The target is a DUF403 domain-containing protein from Desulfovibrio legallii: MTLLLSTAGDLYWLGRYMQRTERLYGRFFGPQAVNAAACVRAMGLRADPADLDETMRAKELSALFERVNDNVQTVRGVIDQDAYDLFNTVNRLRQAGSQRAACFQLQACQRAMQSQEPLVSLFWQLGDAVETLDNHIRFGDSHAGQFRQLAMATTGLPSGTAWDQLKQPAQAMVFTLDVQLFYRWLDRLNELFEDGV

The starting design is an 88-residue minibinder: MSEREVRAPGAGGSPRERRRAERRQRQLLADRETFYDIYAQFLDDGGNSPEALASALRAALRLARRSPFPRDILQLVAAMLAAVRARQ

Folding the sequences together gives this model.
């Protein structure tokens, strides 16, 4: 299989936004809920924490669901029909007014994305792993397991290409847990997606 | 503007070559996961104990002996040892 670089980037951001949506929902309403100021700071929300009522929380989640849908549409040609149908159900549930049900449905979408063509699942999982690690770091949560998952997600990146330079640093960070190196590594990853101007 | 492509291992090869590449990737992932489990056990055993380190090293070297990817496993061992040394 061969992917356009732009499609690989869209799959990566689909993984990022799906995970970000699930995490933001959990931070607003789940058992891991935190105060509004922590959410605004850690998730990069533009809302004033004093104004983060249920209406504003729903608006923030709606924006993330829109990002998910946008990326699903751009990658629909490389994901299977069953996965695409699951994403359509997310939008139907959201339009029916239940963000809770839509967020729960995202879990089925996540499972479906893990079983796509290997290169499709690879870039999706890379985005998922990056977002998860970033979220744990930003909320001050334990992140050793998330460095491990990041290193595993980089294993399938094409050898003998520019992607190869991401593999060894990700492996090393499993042992050092070096947050500054993670963000430098992430800058390099972003540069690889931006190549092609 | 030009747009670059990303190719899977074994892309452009025969179906047999693609299957071989996929099997090799699965085995590499499995061996790396086994190593990370050894490292997790090392940390659970205290992470500073000479006995825990010796146990982890023995397990990692057994993995490297049976793995088709011994260089990858030994690189992980070296990274682990560097991290342990840096903490002391």

The site has two parts. Near the binder's N terminus, a short strand pairs with target residues T2 to L4, and binder V6 sits among target L5, L119, F123, P158 and W163. The binder's first and third helices cover a helical surface that includes target R148, M152, T155, Q171 and F175. All structures and changes in binding described here come from computation, not experiment.

Round 1 tries the binder replacements E33T and F35E, and predicted binding is greatly reduced. E33 lay against target R148 and M152, and F35 against target F175. The variant has no reliable pose, though trading an aromatic neighbor of F175 for a charge is plausibly costly.

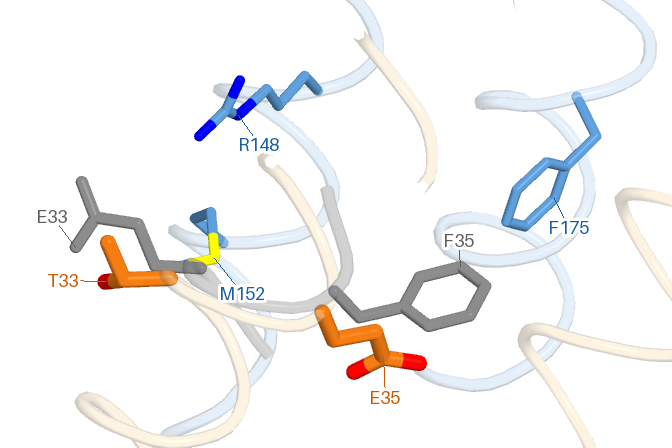
E33T and F35E laid onto the earlier pose near target R148, M152 and F175, with old side chains gray, new ones orange and target residues blue. Each close-up shows one of several predicted models, with close polar atoms joined by dashes; the text follows the consensus of the predictions, so the two can differ.

Round 2 combines R4M, L29I and F35R, and scores far below the incumbent in silico. Again no convincing complex forms. R4 had a salt bridge to target D195, and L29 touched target M152 and T155. Both variants so far put a charge at position 35, which is suggestive but not conclusive.

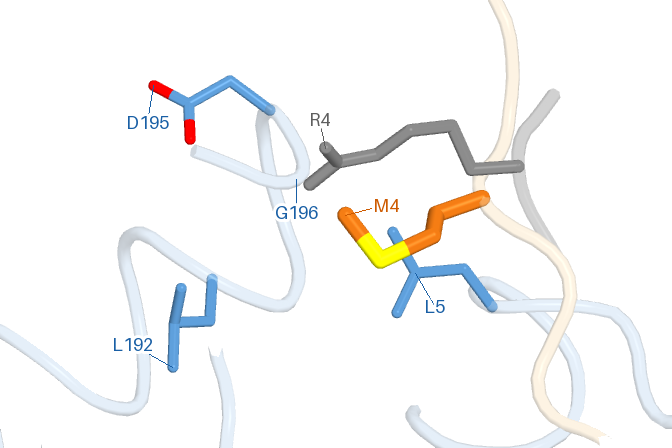
R4M with target L5, L192, D195 and G196.

With V6I, Y36L and A40L in round 3, predicted affinity falls steeply. V6 filled its hydrophobic pocket, Y36 spread across target R148, A151, M152 and V174, and A40 only grazed R148. Leucine may be a poor substitute for that broad ring, but without a dependable pose the cause stays open.

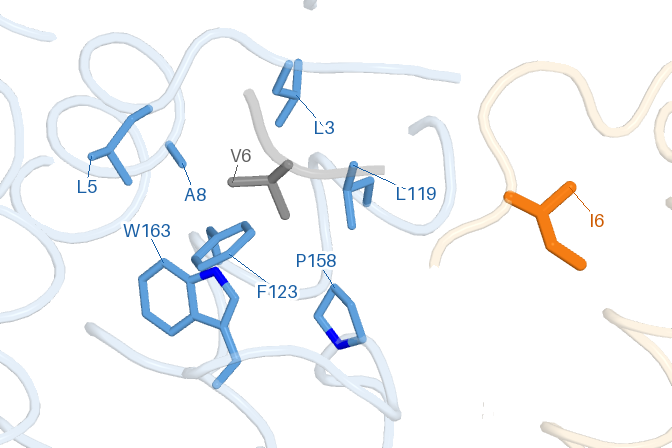
V6I laid onto the earlier pose among target L3, L5, L119, F123, P158 and W163.

Round 4 makes the single replacement A79M, which outperforms the incumbent in silico. Alanine reached only target F175, while methionine also lies along target Q168 and Q171. The longer, flexible side chain probably buries more surface, enough to outweigh a lost salt bridge between binder D37 and target R148. M79 is carried forward.

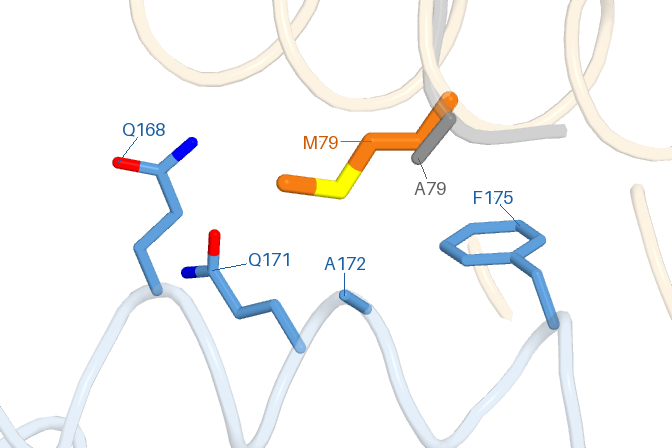
A79M with target Q168, Q171, A172 and F175.

Round 5 pairs E3R with A8G, and predicted binding is improved. The contacts do not explain why. Position 3 gives up its interactions with target L4 and S6, and G8 keeps the backbone hydrogen bond to target M1 but no longer touches target L119. Both replacements join the incumbent.

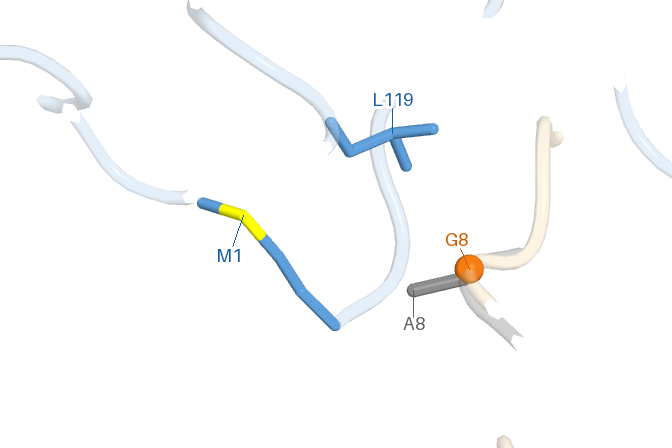
A8G with target M1 and L119.

E5D and V6S, in round 6, come out far behind in the prediction. Position 5 leaves target T2, position 6 leaves its pocket, and the binder shifts, losing its backbone hydrogen bonds to target M1, L3 and L5. A small polar serine seems ill suited to anchoring the strand among hydrophobic residues, although E5D may contribute.

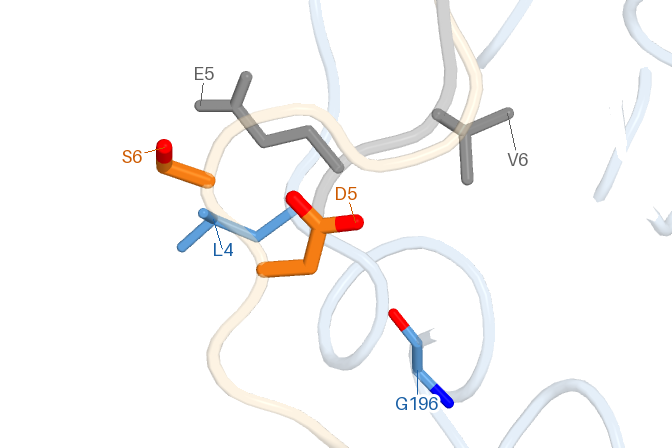
V6S and E5D near target L4 and G196, with the old binder laid onto the new pose.

Round 7 tests Y36F alone, and predicted binding is essentially unchanged. Phenylalanine covers the same target residues, R148, A151, M152 and V174, so the ring appears to do the work here without the hydroxyl. The incumbent keeps Y36.

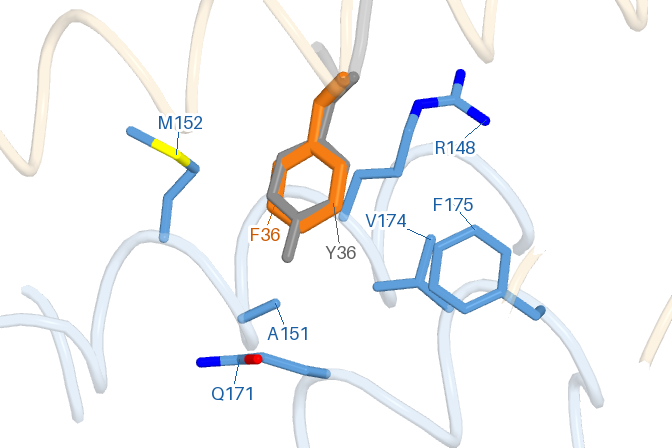
Y36F with target R148, A151, M152, Q171, V174 and F175.

Round 8 combines Y36F with R4N and G8A, and the variant underperforms in silico. The backbone hydrogen bonds at positions 4 and 8 survive, as do the ring's contacts, but N4 lacks arginine's packing against target L5. That small difference hardly settles which replacement is responsible.

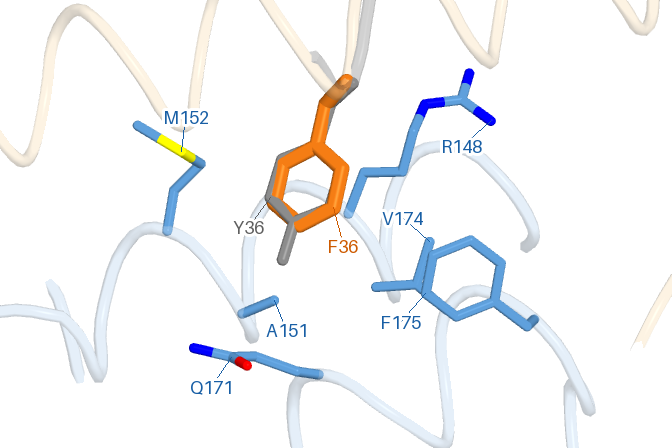
Y36F in this variant, with target R148, A151, M152, Q171, V174 and F175.

In round 9, L29E, M79Q and A83I send predicted affinity sharply down. No trustworthy pose emerges. L29E puts a charge where leucine met target M152 and T155, M79Q makes a neighbor of target F175 polar, and A83I adds branched bulk beside the same ring. Any of these could disturb the fit.

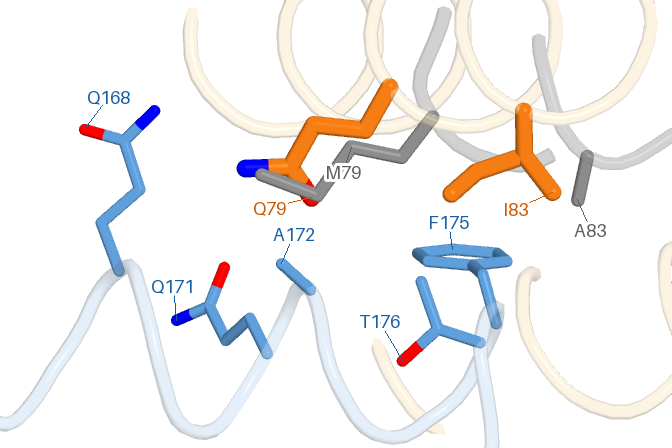
M79Q and A83I with target Q168, Q171, A172, F175 and T176.

Round 10 brings V6I, R7W and M80Y, which together score below the incumbent in the prediction. I6 adds target W163 to its neighbors, W7 settles against target T2, and Y80 stays on target F175. Contacts appear elsewhere too, including the salt bridge from binder D37, so they leave the decline unexplained. Touching more of the target is not automatically an advantage.

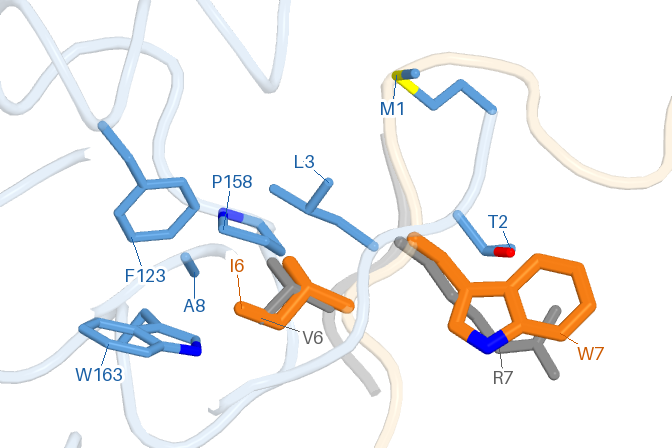
V6I and R7W with target M1, T2, L3, F123, P158 and W163.

For Q25G and Y39M in round 11, predicted binding is much reduced, and the binder cannot be placed with confidence. Q25 rested on target G156, and Y39 on target V174 and F175. Glycine may loosen the first helix, while methionine removes a ring from the hydrophobic patch.

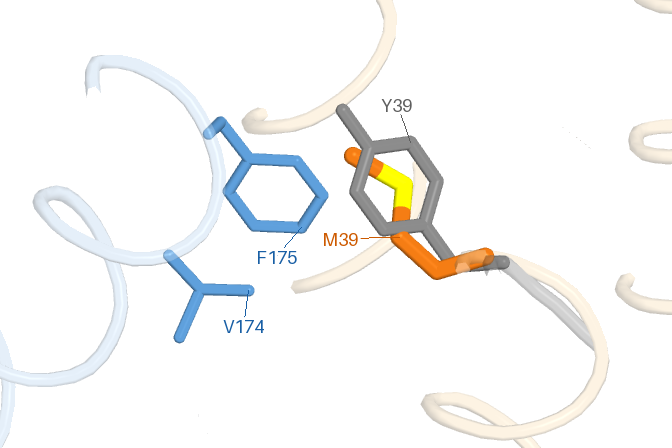
Y39M with target V174 and F175.

Round 12, with Y39W, Q75L and M79Q, comes out behind in the prediction. W39 keeps target F175 but loses V174, L75 leans on target Q168, and Q79 hydrogen bonds to target Q171 while letting go of Q168. The new hydrogen bond may not repay the loss of methionine's nonpolar surface, though the replacements cannot be separated.

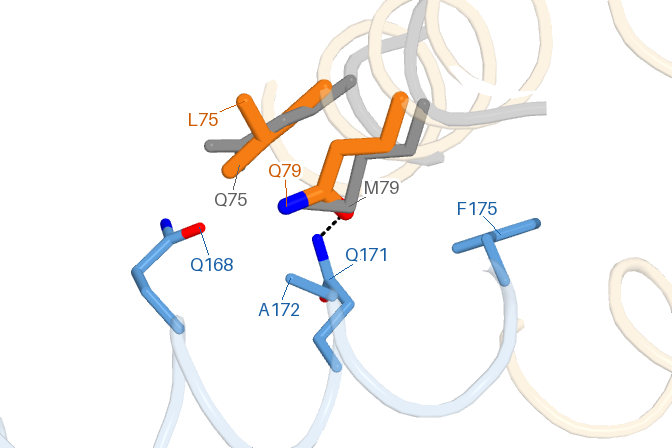
M79Q and Q75L with target Q168, Q171, A172 and F175.

Round 13 combines R4N, R32V and Y36F, and predicted affinity rises substantially. R32 hydrogen bonded to target T155, whereas V32 nestles against target M152, and F36 now reaches target F175 too. Binder E33 and D37 both gain salt bridges to target R148, and binder Q25 bonds to the backbone of target G156.

Since R4N and Y36F brought no gain in round 8, R32V is the likeliest driver, though it is never tested alone. A compact nonpolar residue may let the helix seat more closely, and it removes a positive charge from the face that meets R148. All three replacements are carried forward.

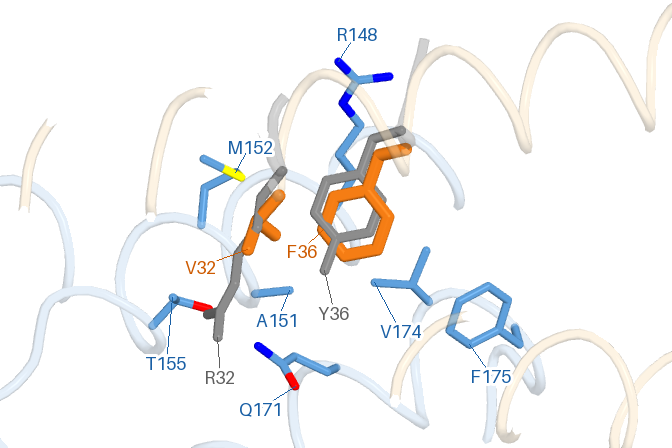
Y36F and R32V with target R148, A151, M152, T155, Q171, V174 and F175.

N4M, in round 14, leaves predicted binding about where it was. Methionine adds packing against target L5 and G196 and keeps the backbone hydrogen bond to L5, suggesting that the main chain matters most here. N4 stays.

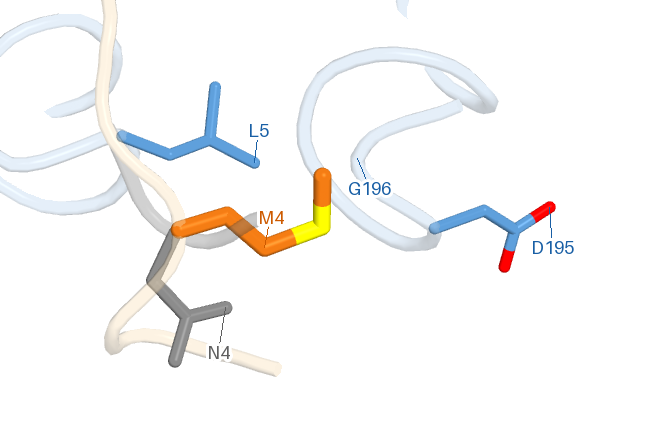
N4M with target L5, D195 and G196.

Round 15 tries Y39G, L76M and M80F, and underperforms by a wide margin in silico. F80 still meets target F175, but G39 scarcely reaches it and M76 retains only target Q171. Binder M79 also loses F175, and binder R87 loses its hydrogen bond to that residue's backbone. The enclosure around F175 appears to come apart.

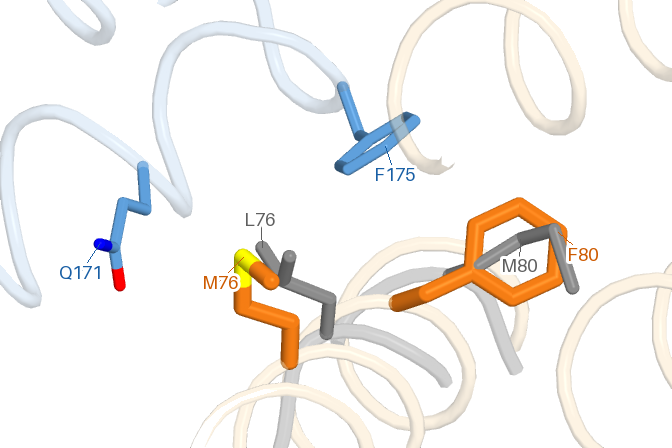
L76M and M80F with target Q171 and F175.

With G8A and M80F in round 16, predicted affinity holds roughly steady, and the incumbent stands. A8 adds contact with target M1 and L119, and F80 takes methionine's place against target F175. This tolerance for F80 points to Y39G or L76M as the more likely problem in the previous round.

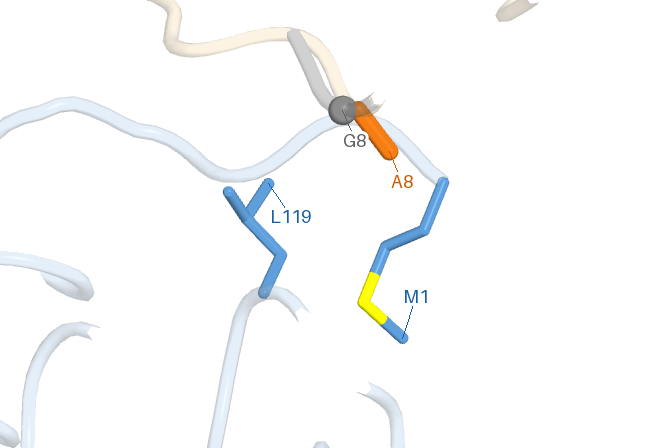
G8A with target M1 and L119.

Round 17 makes R7I and F36Y, and scores far below the incumbent in silico. I7 loses arginine's packing on target T2, and Y36 no longer reaches target F175. The two rings were interchangeable in round 7, so either R7I is the costly replacement or the hydroxyl fits less well now that V32 is nearby.

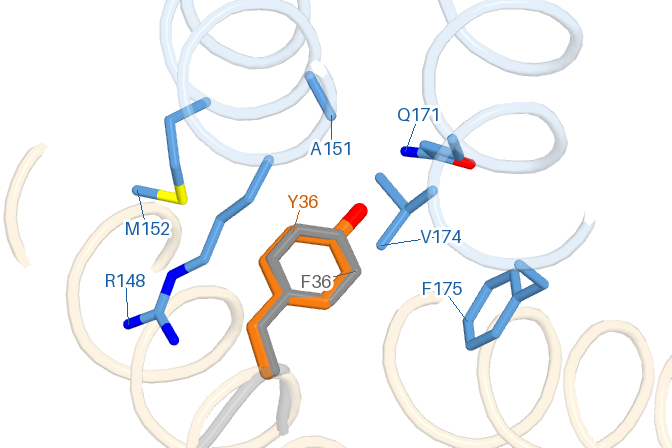
F36Y with target R148, A151, M152, Q171, V174 and F175.

Round 18 tests A40G, and predicted binding is effectively unchanged. Alanine only brushed target R148 and glycine makes no lasting contact, so the position seems peripheral. A40 is retained.

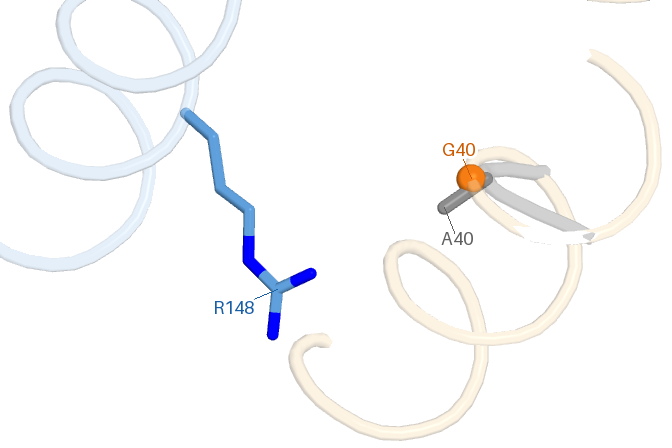
A40G with target R148.

The best design overall is the round 13 incumbent, carrying E3R, R4N, A8G, R32V, Y36F and A79M. It has a confidently modelled interface and far outperforms the starting design in silico.

Its sequence is: MSRNEVRGPGAGGSPRERRRAERRQRQLLADVETFFDIYAQFLDDGGNSPEALASALRAALRLARRSPFPRDILQLVAMMLAAVRARQ

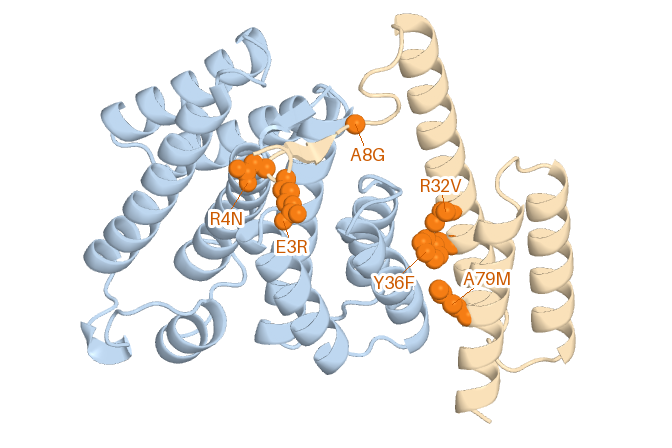
The final complex, with the target pale blue, the binder pale orange and side chains that differ from the start as orange spheres.

Against this target, the predictions favor a strand that makes backbone hydrogen bonds to target M1, L3 and L5, anchored by valine at binder position 6. On the first helix they favor nonpolar L29 and V32 against target M152, an aromatic ring at 36, and acidic E33 and D37 facing target R148. Target F175 is best surrounded by binder F35, F36, Y39, L76, M79, M80 and A83, with the long methionine at 79 the one gain shown in isolation.

Binder positions 4, 8, 40 and 80 allow some variation. The changes to avoid, though seen only in combinations, are a small polar residue at 6, a charge at 29 or 35, glutamine at 79, and loss of the rings at 36 or 39.